Edits to an antibody Fv directed at an Imm1 family immunity protein

The surface that this antibody Fv covers on the Imm1 family immunity protein of Klenkia terrae consists mostly of strands, bordered by short loops. It mixes hydrophobic and aromatic side chains with several acidic ones.

Target sequence: MSTGTDVTMTWDGDGDRDPLSAPTTTDLTAAIERLDGARWSLVTVHRADGDLVVGGSAARGLIVYADLGPGRCWTALGTDRAGEDEVELVAGGQPGNYPSRVVLGLDAAVAAAAAFLTTGSLAPEIGWEEN

Starting Fv sequence: VH: QVQLVESGGGLVQPGGSLRLSCAASGLTIRYEALNWVRQAPGKGLEWVSVIYGNDSTNYADSVKGRFTISRHNSKNTLYLEMNSLRPEDTAVYYCARLRPLRANAMDVWGQGTTVTVSS VL: DIQLTQSPSSLSASVGDRVTITCQASQDIYRNLNWYQQKPGKAPKLLIYDANRLQTGVPSRFSASGSGTDFTFTISSLQPEDIATYYCQHTENEEEPTVTFGGGTKVEIK

Modelled complex:
Amino acid sequence: MSTGTDVTMTWDGDGDRDPLSAPTTTDLTAAIERLDGARWSLVTVHRADGDLVVGGSAARGLIVYADLGPGRCWTALGTDRAGEDEVELVAGGQPGNYPSRVVLGLDAAVAAAAAFLTTGSLAPEIGWEEN
Amino acid sequence: QVQLVESGGGLVQPGGSLRLSCAASGLTIRYEALNWVRQAPGKGLEWVSVIYGNDSTNYADSVKGRFTISRHNSKNTLYLEMNSLRPEDTAVYYCARLRPLRANAMDVWGQGTTVTVSS
Amino acid sequence: DIQLTQSPSSLSASVGDRVTITCQASQDIYRNLNWYQQKPGKAPKLLIYDANRLQTGVPSRFSASGSGTDFTFTISSLQPEDIATYYCQHTENEEEPTVTFGGGTKVEIK
């Protein structure tokens, strides 16, 4: 059974940063708020039991993806869970079109990431679609 | 479950043209970043072209101006149009899904289709 | 453009041996390096992404480490089914992204 003590956070950005060990929710919130879909477009929380990725732009929209192991991958849903309008975002340094149903606002993305950071679980207050 | 299947390879003379297809199942090609990667006989892997979810594209210098990547969303199929083919384009051509959120790794590959450019 | 140099280009080892392959990037690529296995006559298969993350379903005898310019891939106990060529790969971020593969390392059984 993993102790969960080896939680780290990484991001793309300037690239001068080594992984941040034992990140706090303050560290994570600041990293997500910095995402601009240009210099900074991806933040990942690494835990022994899974990864959670936040990509895009705090101002334009964010994608939250969780990989909890084999056959257990999830994408967070925004408030319009059936939305099919396309939103162009840059995540992981690469442009993409995303259906509006998976595009989150800043507060929802931060809440989802913070829940995963602290518990290793999908935030229960938002919807998730299996990938 | 997720599957990519290439077709359209064959024997062609130098200066000729071919169009390769990559049919997808278990994923919606509209939102994916997709690549063509080739491998000449006895050689390593060589990236050819990418198309991203917003339809922006890029090409290796060796094929730029001769090859065109595209997709047809309703057919769920990726294409590579190859013109002005040369003997050095002889290779097995793979399509692969690129995951920007996973370090731009290619997590799904087709089995490849063979293109031979020879007189 | 970023270049990836793999070493060695080929190796032979016995079943049960520890095998180590290196990949060196021409400039700092942080953790943005992936590893693939290609068995003879087959398509490549992703083994490791983001420097050291094991892809779903990949046996734990495979591992990798590194950041910056120097990356290492390890098979802790070589098995007969591990006969393959191994490739490292990087995708440049930014406005004209390109994908680069290392030259490959062919692994054979003695």
């Amino acid at each position: 059974m993993s102790t969960g003590t080896d939680v780290t956070m990484t991001w793309d950005g300037d690239g001068d940063r080594d992984p941040l060990s034992a990140p706090t929710t303050t560290d994570l919130t600041a990293a997500i708020e910095r995402l601009d879909g240009a210099r900074w477009s991806l933040v990942t929380v690494h835990r022994a039991d899974g990864d959670l990725v936040v990509g895009g732009s705090a101002a334009r929209g964010l994608i939250v993806y969780a990989d909890l192991g084999p056959g257990r991958c999830w994408t967070a849903l925004g408030t319009d869970r059936a939305g099919e309008d396309e939103v162009e975002l840059v995540a992981g340094g690469q442009p993409g079109n995303y259906p509006s149903r998976v595009v989150l606002g800043l507060d929802a993305a931060v809440a989802a990431a913070a829940a995963f950071l602290t518990t290793g679980s999908l935030a229960p207050e938002i919807g998730w679609e299996e990938n | 479950q997720v599957q990519l299947v290439e077709s359209g390879g064959g024997l062609v003379q130098p200066g000729g043209s071919l169009r390769l297809s990559c049919a997808a199942s278990g994923l919606t090609i509209r939102y994916e970043a997709l690549n063509w990667v080739r491998q000449a006989p006895g050689k390593g892997l060589e990236w050819v072209s990418v198309i991203y979810g917003n339809d922006s594209t890029n090409y290796a210098d060796s094929v730029k101006g001769r090859f065109t990547i595209s997709r047809h969303n309703s057919k769920n199929t990726l294409y590579l149009e190859m013109n002005s083919l040369r003997p050095e384009d002889t290779a097995v051509y793979y399509c692969a899904r690129l995951r920007p959120l996973r370090a731009n790794a290619m997590d799904v590959w087709g089995q490849g289709t063979t293109v031979t450019v020879s007189s | 453009d970023i270049q990836l140099t793999q070493s060695p280009s080929s190796l032979s080892a016995s079943v049960g041996d520890r095998v180590t392959i290196t990949c060196q990037a021409s400039q700092d690529i942080y953790r943005n390096l992936n590893w693939y296995q290609q068995k003879p006559g087959k398509a490549p298969k992703l083994l490791i992404y983001d420097a050291n993350r094991l892809q779903t379903g990949v046996p734990s005898r495979f591992s990798a480490s590194g950041s910056g310019t120097d990356f290492t891939f390890t098979i802790s106990s070589l098995q007969p089914e591990d006969i393959a060529t191994y490739y490292c790969q990087h995708t440049e971020n930014e406005e004209e992204p390109t994908v680069t593969f290392g030259g490959g390392t062919k692994v054979e059984i003695k």

All structures and effects described here come from computation, not from experiment. Residues are numbered sequentially along each chain. Those of the binder are marked heavy or light, and unmarked residues belong to the target. Each mutant is built on and compared with the template, the best design so far.

The first mutant carries light R53F in CDR-L2, where the arginine lies against H46 and forms a salt bridge with D51. The edit is predicted to improve binding. The phenylalanine rests on T10, P19 and H46, while heavy R102 takes over the pairing with D51. The ring probably adds nonpolar contact without leaving that acid unpartnered. This mutant becomes the template.

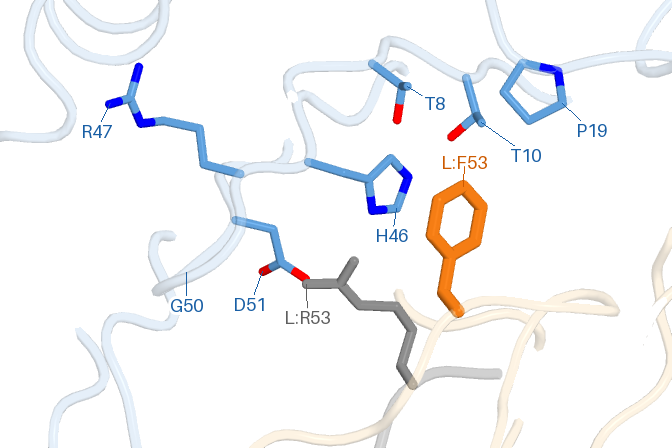
Light R53F near T10, P19, H46 and D51, with the old side chain in gray, the new one in orange and target residues in blue. Each close-up shows one of several predicted models, with close polar atoms joined by dashes; some don't hold up in repeat predictions, and the text doesn't count them.

Heavy R99I, light F53L and light N93H together alter an arginine hydrogen-bonded to Y65, the new ring, and an asparagine bonded to Q94 and the G92 backbone. There is reason to expect that they make binding much weaker. The Fv cannot be placed reliably on the target, so the loss cannot be traced to any one contact.

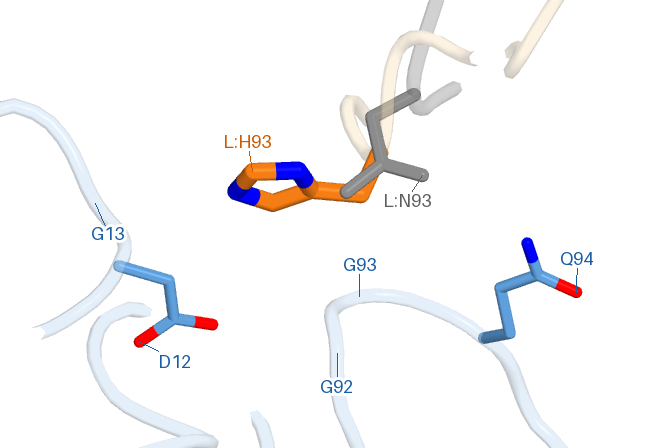
Light N93H beside G92, G93 and Q94.

Heavy R30S removes a CDR-H1 salt bridge to E86. In the prediction it renders the binder about as potent as before. The serine only grazes E86 and N97, which suggests that this ion pair contributes little. The template keeps its arginine.

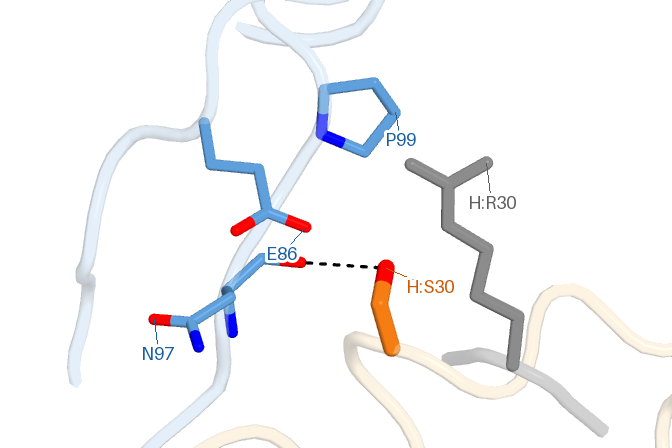
Heavy R30S with E86, N97 and P99.

The next mutant combines heavy Y52F, heavy N104F and light R31Y. In the template heavy Y52 rests on Q94, heavy N104 skims G92 and Q94, and light R31 lies against D16 and P19. Scoring suggests poorer binding. Both phenylalanines meet Q94, and light Y31 covers R17, D18 and P19, with a hydrogen bond to D18. These contacts do not explain the decline.

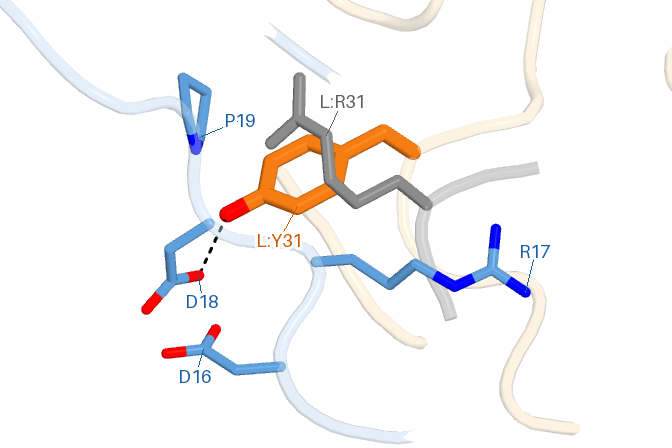
Light R31Y at the target loop from D16 to P19.

Heavy L27T, heavy Y52H and light R31K change a residue with no stable target contact, the ring on Q94, and the arginine on D16 and P19. The combination weakens modelled binding. The histidine bonds to Q94 and touches P95, but the lysine scarcely reaches its loop. Loss of contact there, or of the larger ring, may be responsible.

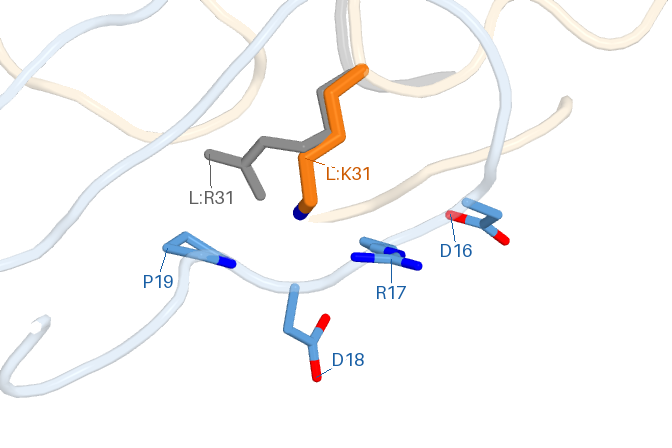
Light R31K alongside D16, R17, D18 and P19.

Heavy R102Y, light F53H and light N93L replace the arginine paired with D51 and D67, the ring on T10, P19 and H46, and the asparagine bonded to G92 and Q94. Binding is expected to be neither appreciably stronger nor weaker, and the template stands. The tyrosine hydrogen-bonds to D67, the histidine does so to H46, and the leucine touches G93. These interactions may offset those given up.

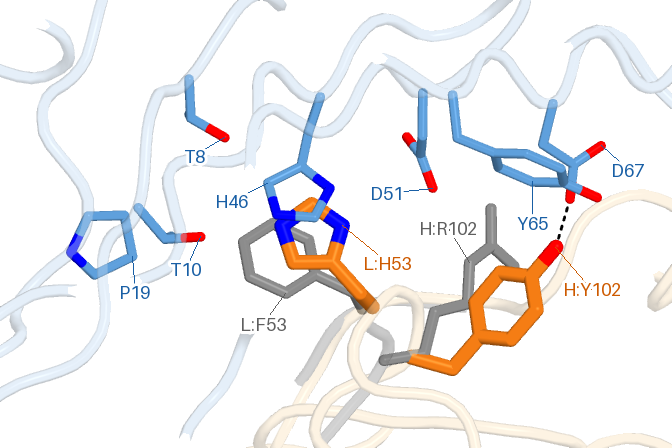
Heavy R102Y and light F53H among T10, P19, H46, D51 and D67.

Light R31Y, light Y49H and light D50L affect the arginine on D16 and P19, a framework tyrosine that touches H46 and bonds to D51, and an aspartate near the like-charged D16. They render the binder far less potent in the model. Light Y31 engages R17 through P19, but the histidine and leucine make only glancing contact. The lost tyrosine interactions and the missing carboxylate are both plausible causes.

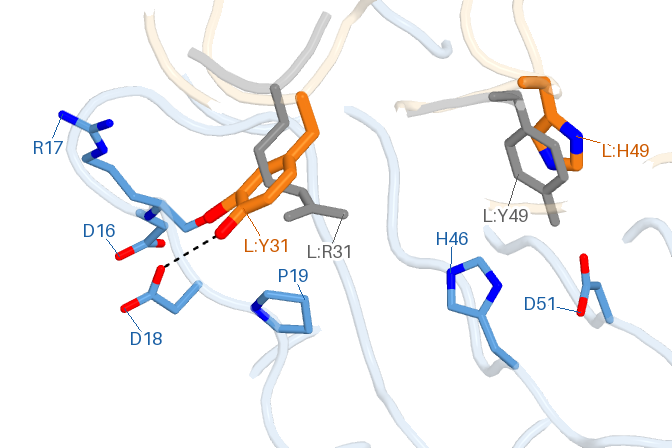
Light R31Y and light Y49H with D18, P19, H46 and D51.

Light R31Q, light D50K and light F53T again change the arginine and aspartate near D16, together with the ring on T10, P19 and H46. Scoring points to much poorer binding. No dependable arrangement of the complex emerges, so the contribution of each edit is unknown.

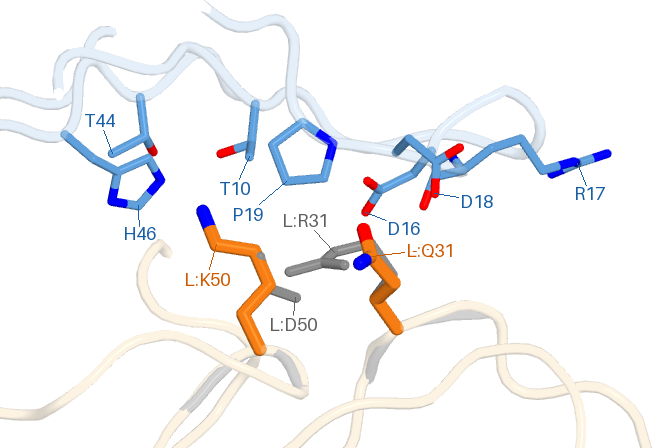
Light R31Q and light D50K laid onto the template's pose, near T10, D16, P19 and H46.

Heavy Y52F, heavy L101D and light R31V alter the ring on Q94, a CDR-H3 leucine seated on L42, V53 and Y65, and the arginine on D16 and P19. They greatly weaken predicted binding. The phenylalanine lies on Q94 and P95, the valine merely brushes R17, and the aspartate retains only V53. Placing a carboxylate against a hydrophobic patch is a likely cost, although that edit is not tested alone.

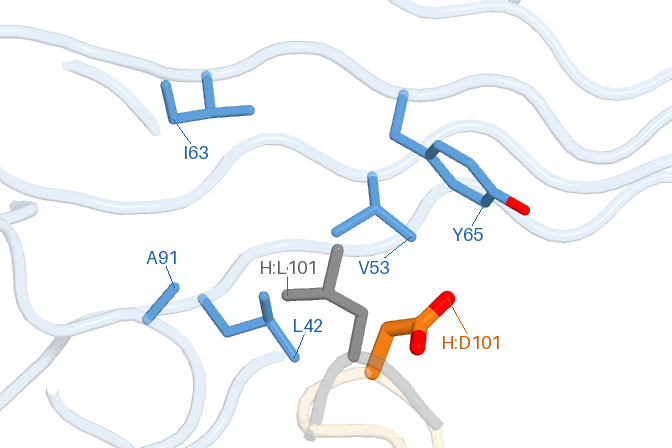
Heavy L101D facing L42, V53, I63, Y65 and A91.

Light D50R, by itself, reverses the charge of the aspartate near D16. There is reason to expect that it makes binding much weaker. The arginine bonds to the W11 backbone, while heavy Y31 loses N97 and heavy L101 loses Y65. The longer side chain may disturb the wider fit, so removing an apparent repulsion need not help.

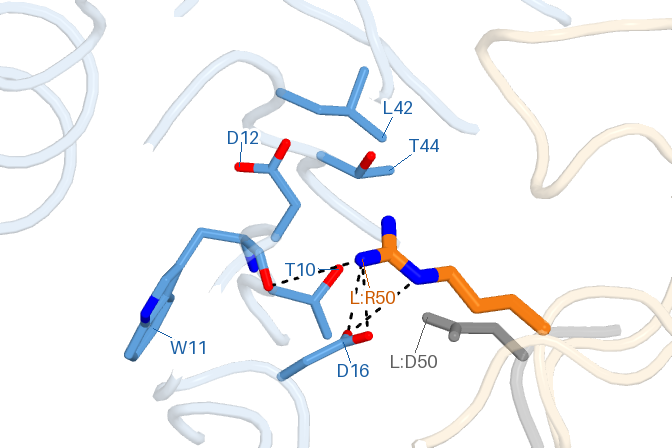
Light D50R near T10, W11, D12 and D16.

Heavy L98N, heavy N104F and light R31Y change a leucine with no persistent target contact, the asparagine skimming G92 and Q94, and the arginine on D16 and P19. They are predicted to render the binder more potent. Heavy N98 bonds to Q94, light Y31 covers R17 through P19 and bonds to D18, and heavy F104 makes no lasting contact. The Fv also shifts, and heavy R99 now pairs with D51 and D67. Since the latter two edits fared worse alongside heavy Y52F, the gain may depend on adding heavy N98, keeping heavy Y52, or both. All three edits enter the template.

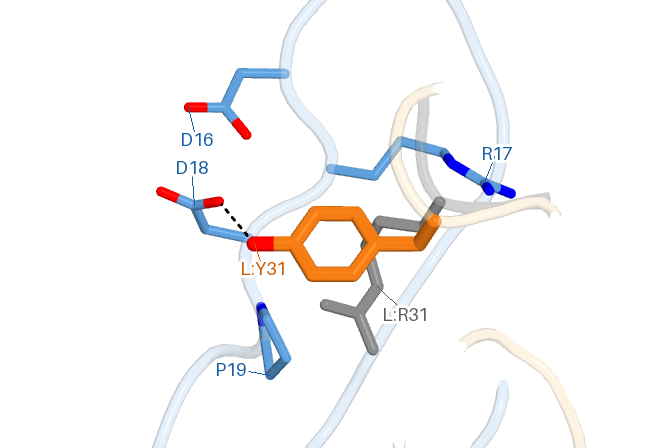
Light R31Y next to D16, R17, D18 and P19.

Heavy R30K, heavy G53F and light N93E replace the partner of E86, a glycine close to P95 through N97, and the asparagine that bonds to G92 and touches G93. Scoring suggests much poorer binding. The lysine preserves the salt bridge and the phenylalanine gains contacts, but heavy N54 loses its bond to E88 and the glutamate disengages from the target. Crowding in CDR-H2 and release of the G92 loop could each contribute.

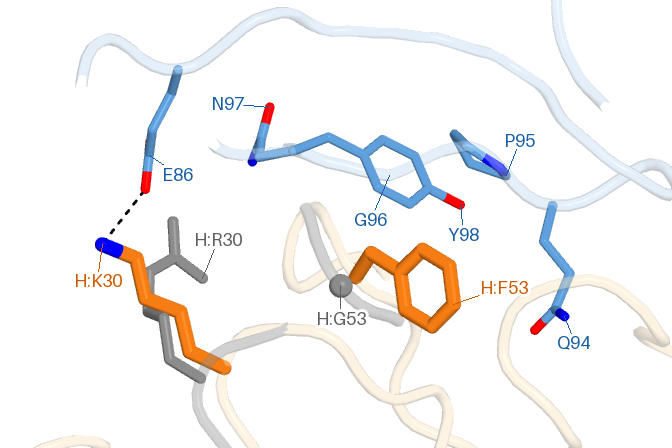
Heavy G53F and heavy R30K with E86 and the stretch from Q94 to Y98.

Heavy Y31V, heavy L101V and heavy R102H shorten a tyrosine on N97 and P99, the leucine now on L42, V53, I63 and Y98, and an arginine now bonded to T44. The edits weaken computed binding. Heavy V31 touches Y98, heavy V101 meets V53, I63 and Y65, and heavy H102 makes a backbone hydrogen bond with Q94. Light N93 loses G92 and G93, so the smaller residues may seat the Fv less well.

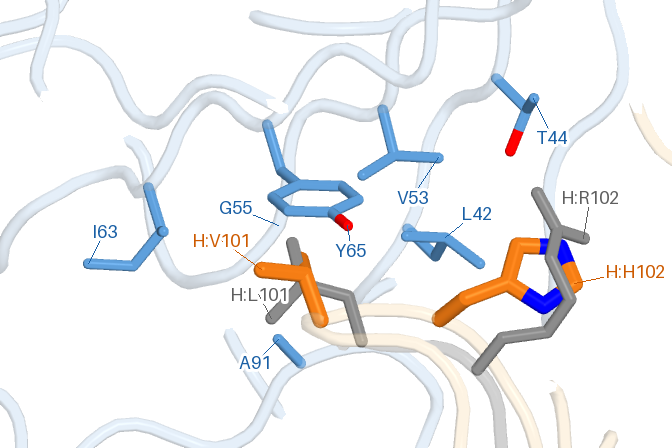
Heavy L101V and heavy R102H among L42, T44, V53, I63 and Y65.

Heavy R97F, heavy P100V and heavy L101H change an arginine grazing Y65, a proline resting on it, and the leucine on the hydrophobic patch. Binding is expected to stay about the same, and the edits are not kept. The phenylalanine has no stable contact, the valine covers I63 and Y65, and the histidine lies on V53 and Y65 while bonding to D67. These gains may balance losses such as the bond from heavy N98 to Q94.

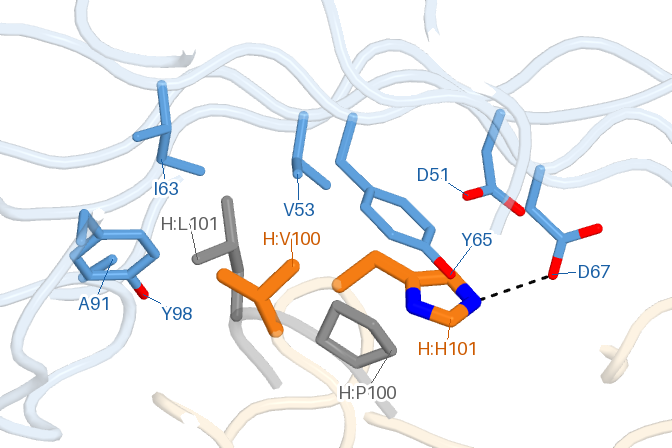
Heavy L101H and heavy P100V with V53, I63, Y65 and D67.

The best design carries heavy L98N, heavy N104F, light R31Y and light R53F. It is predicted to bind far better than the starting Fv, and its interface is modelled with confidence.

Final Fv sequence: VH: QVQLVESGGGLVQPGGSLRLSCAASGLTIRYEALNWVRQAPGKGLEWVSVIYGNDSTNYADSVKGRFTISRHNSKNTLYLEMNSLRPEDTAVYYCARNRPLRAFAMDVWGQGTTVTVSS VL: DIQLTQSPSSLSASVGDRVTITCQASQDIYYNLNWYQQKPGKAPKLLIYDANFLQTGVPSRFSASGSGTDFTFTISSLQPEDIATYYCQHTENEEEPTVTFGGGTKVEIK

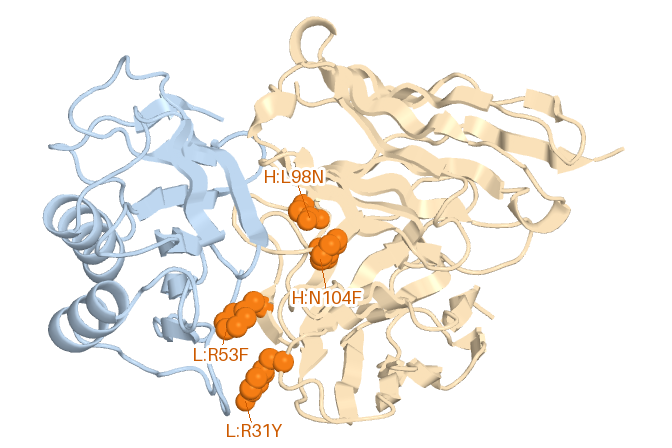
The final complex, with the target in pale blue, the binder in pale orange and side chains that differ from the start as orange spheres.

The predictions favor a binder whose CDR-H3 matches the mixed chemistry of the target's strands. Heavy L101 covers the hydrophobic patch around V53, heavy R99 pairs with D51 and D67, and heavy N98 bonds to Q94. Aromatic residues line the neighbouring surface, with light F53 on T10, P19 and H46, light Y49 at H46 and D51, light Y31 on R17 through P19, and heavy Y52 on Q94 and P95. Heavy N54 and light N93 supply neutral hydrogen bonds to E88 and G92. Of these, only light F53 has a benefit shown in isolation.

The predictions tolerate serine at heavy 30 and, in combination with other edits, histidine at light 53 or heavy 101. They argue most directly against arginine at light 50, where every mutant lacking the aspartate fares far worse. On the weaker evidence of combined edits, they also disfavor an acid at heavy 101 or light 93, bulk at heavy 53, and loss of the ring at light 53.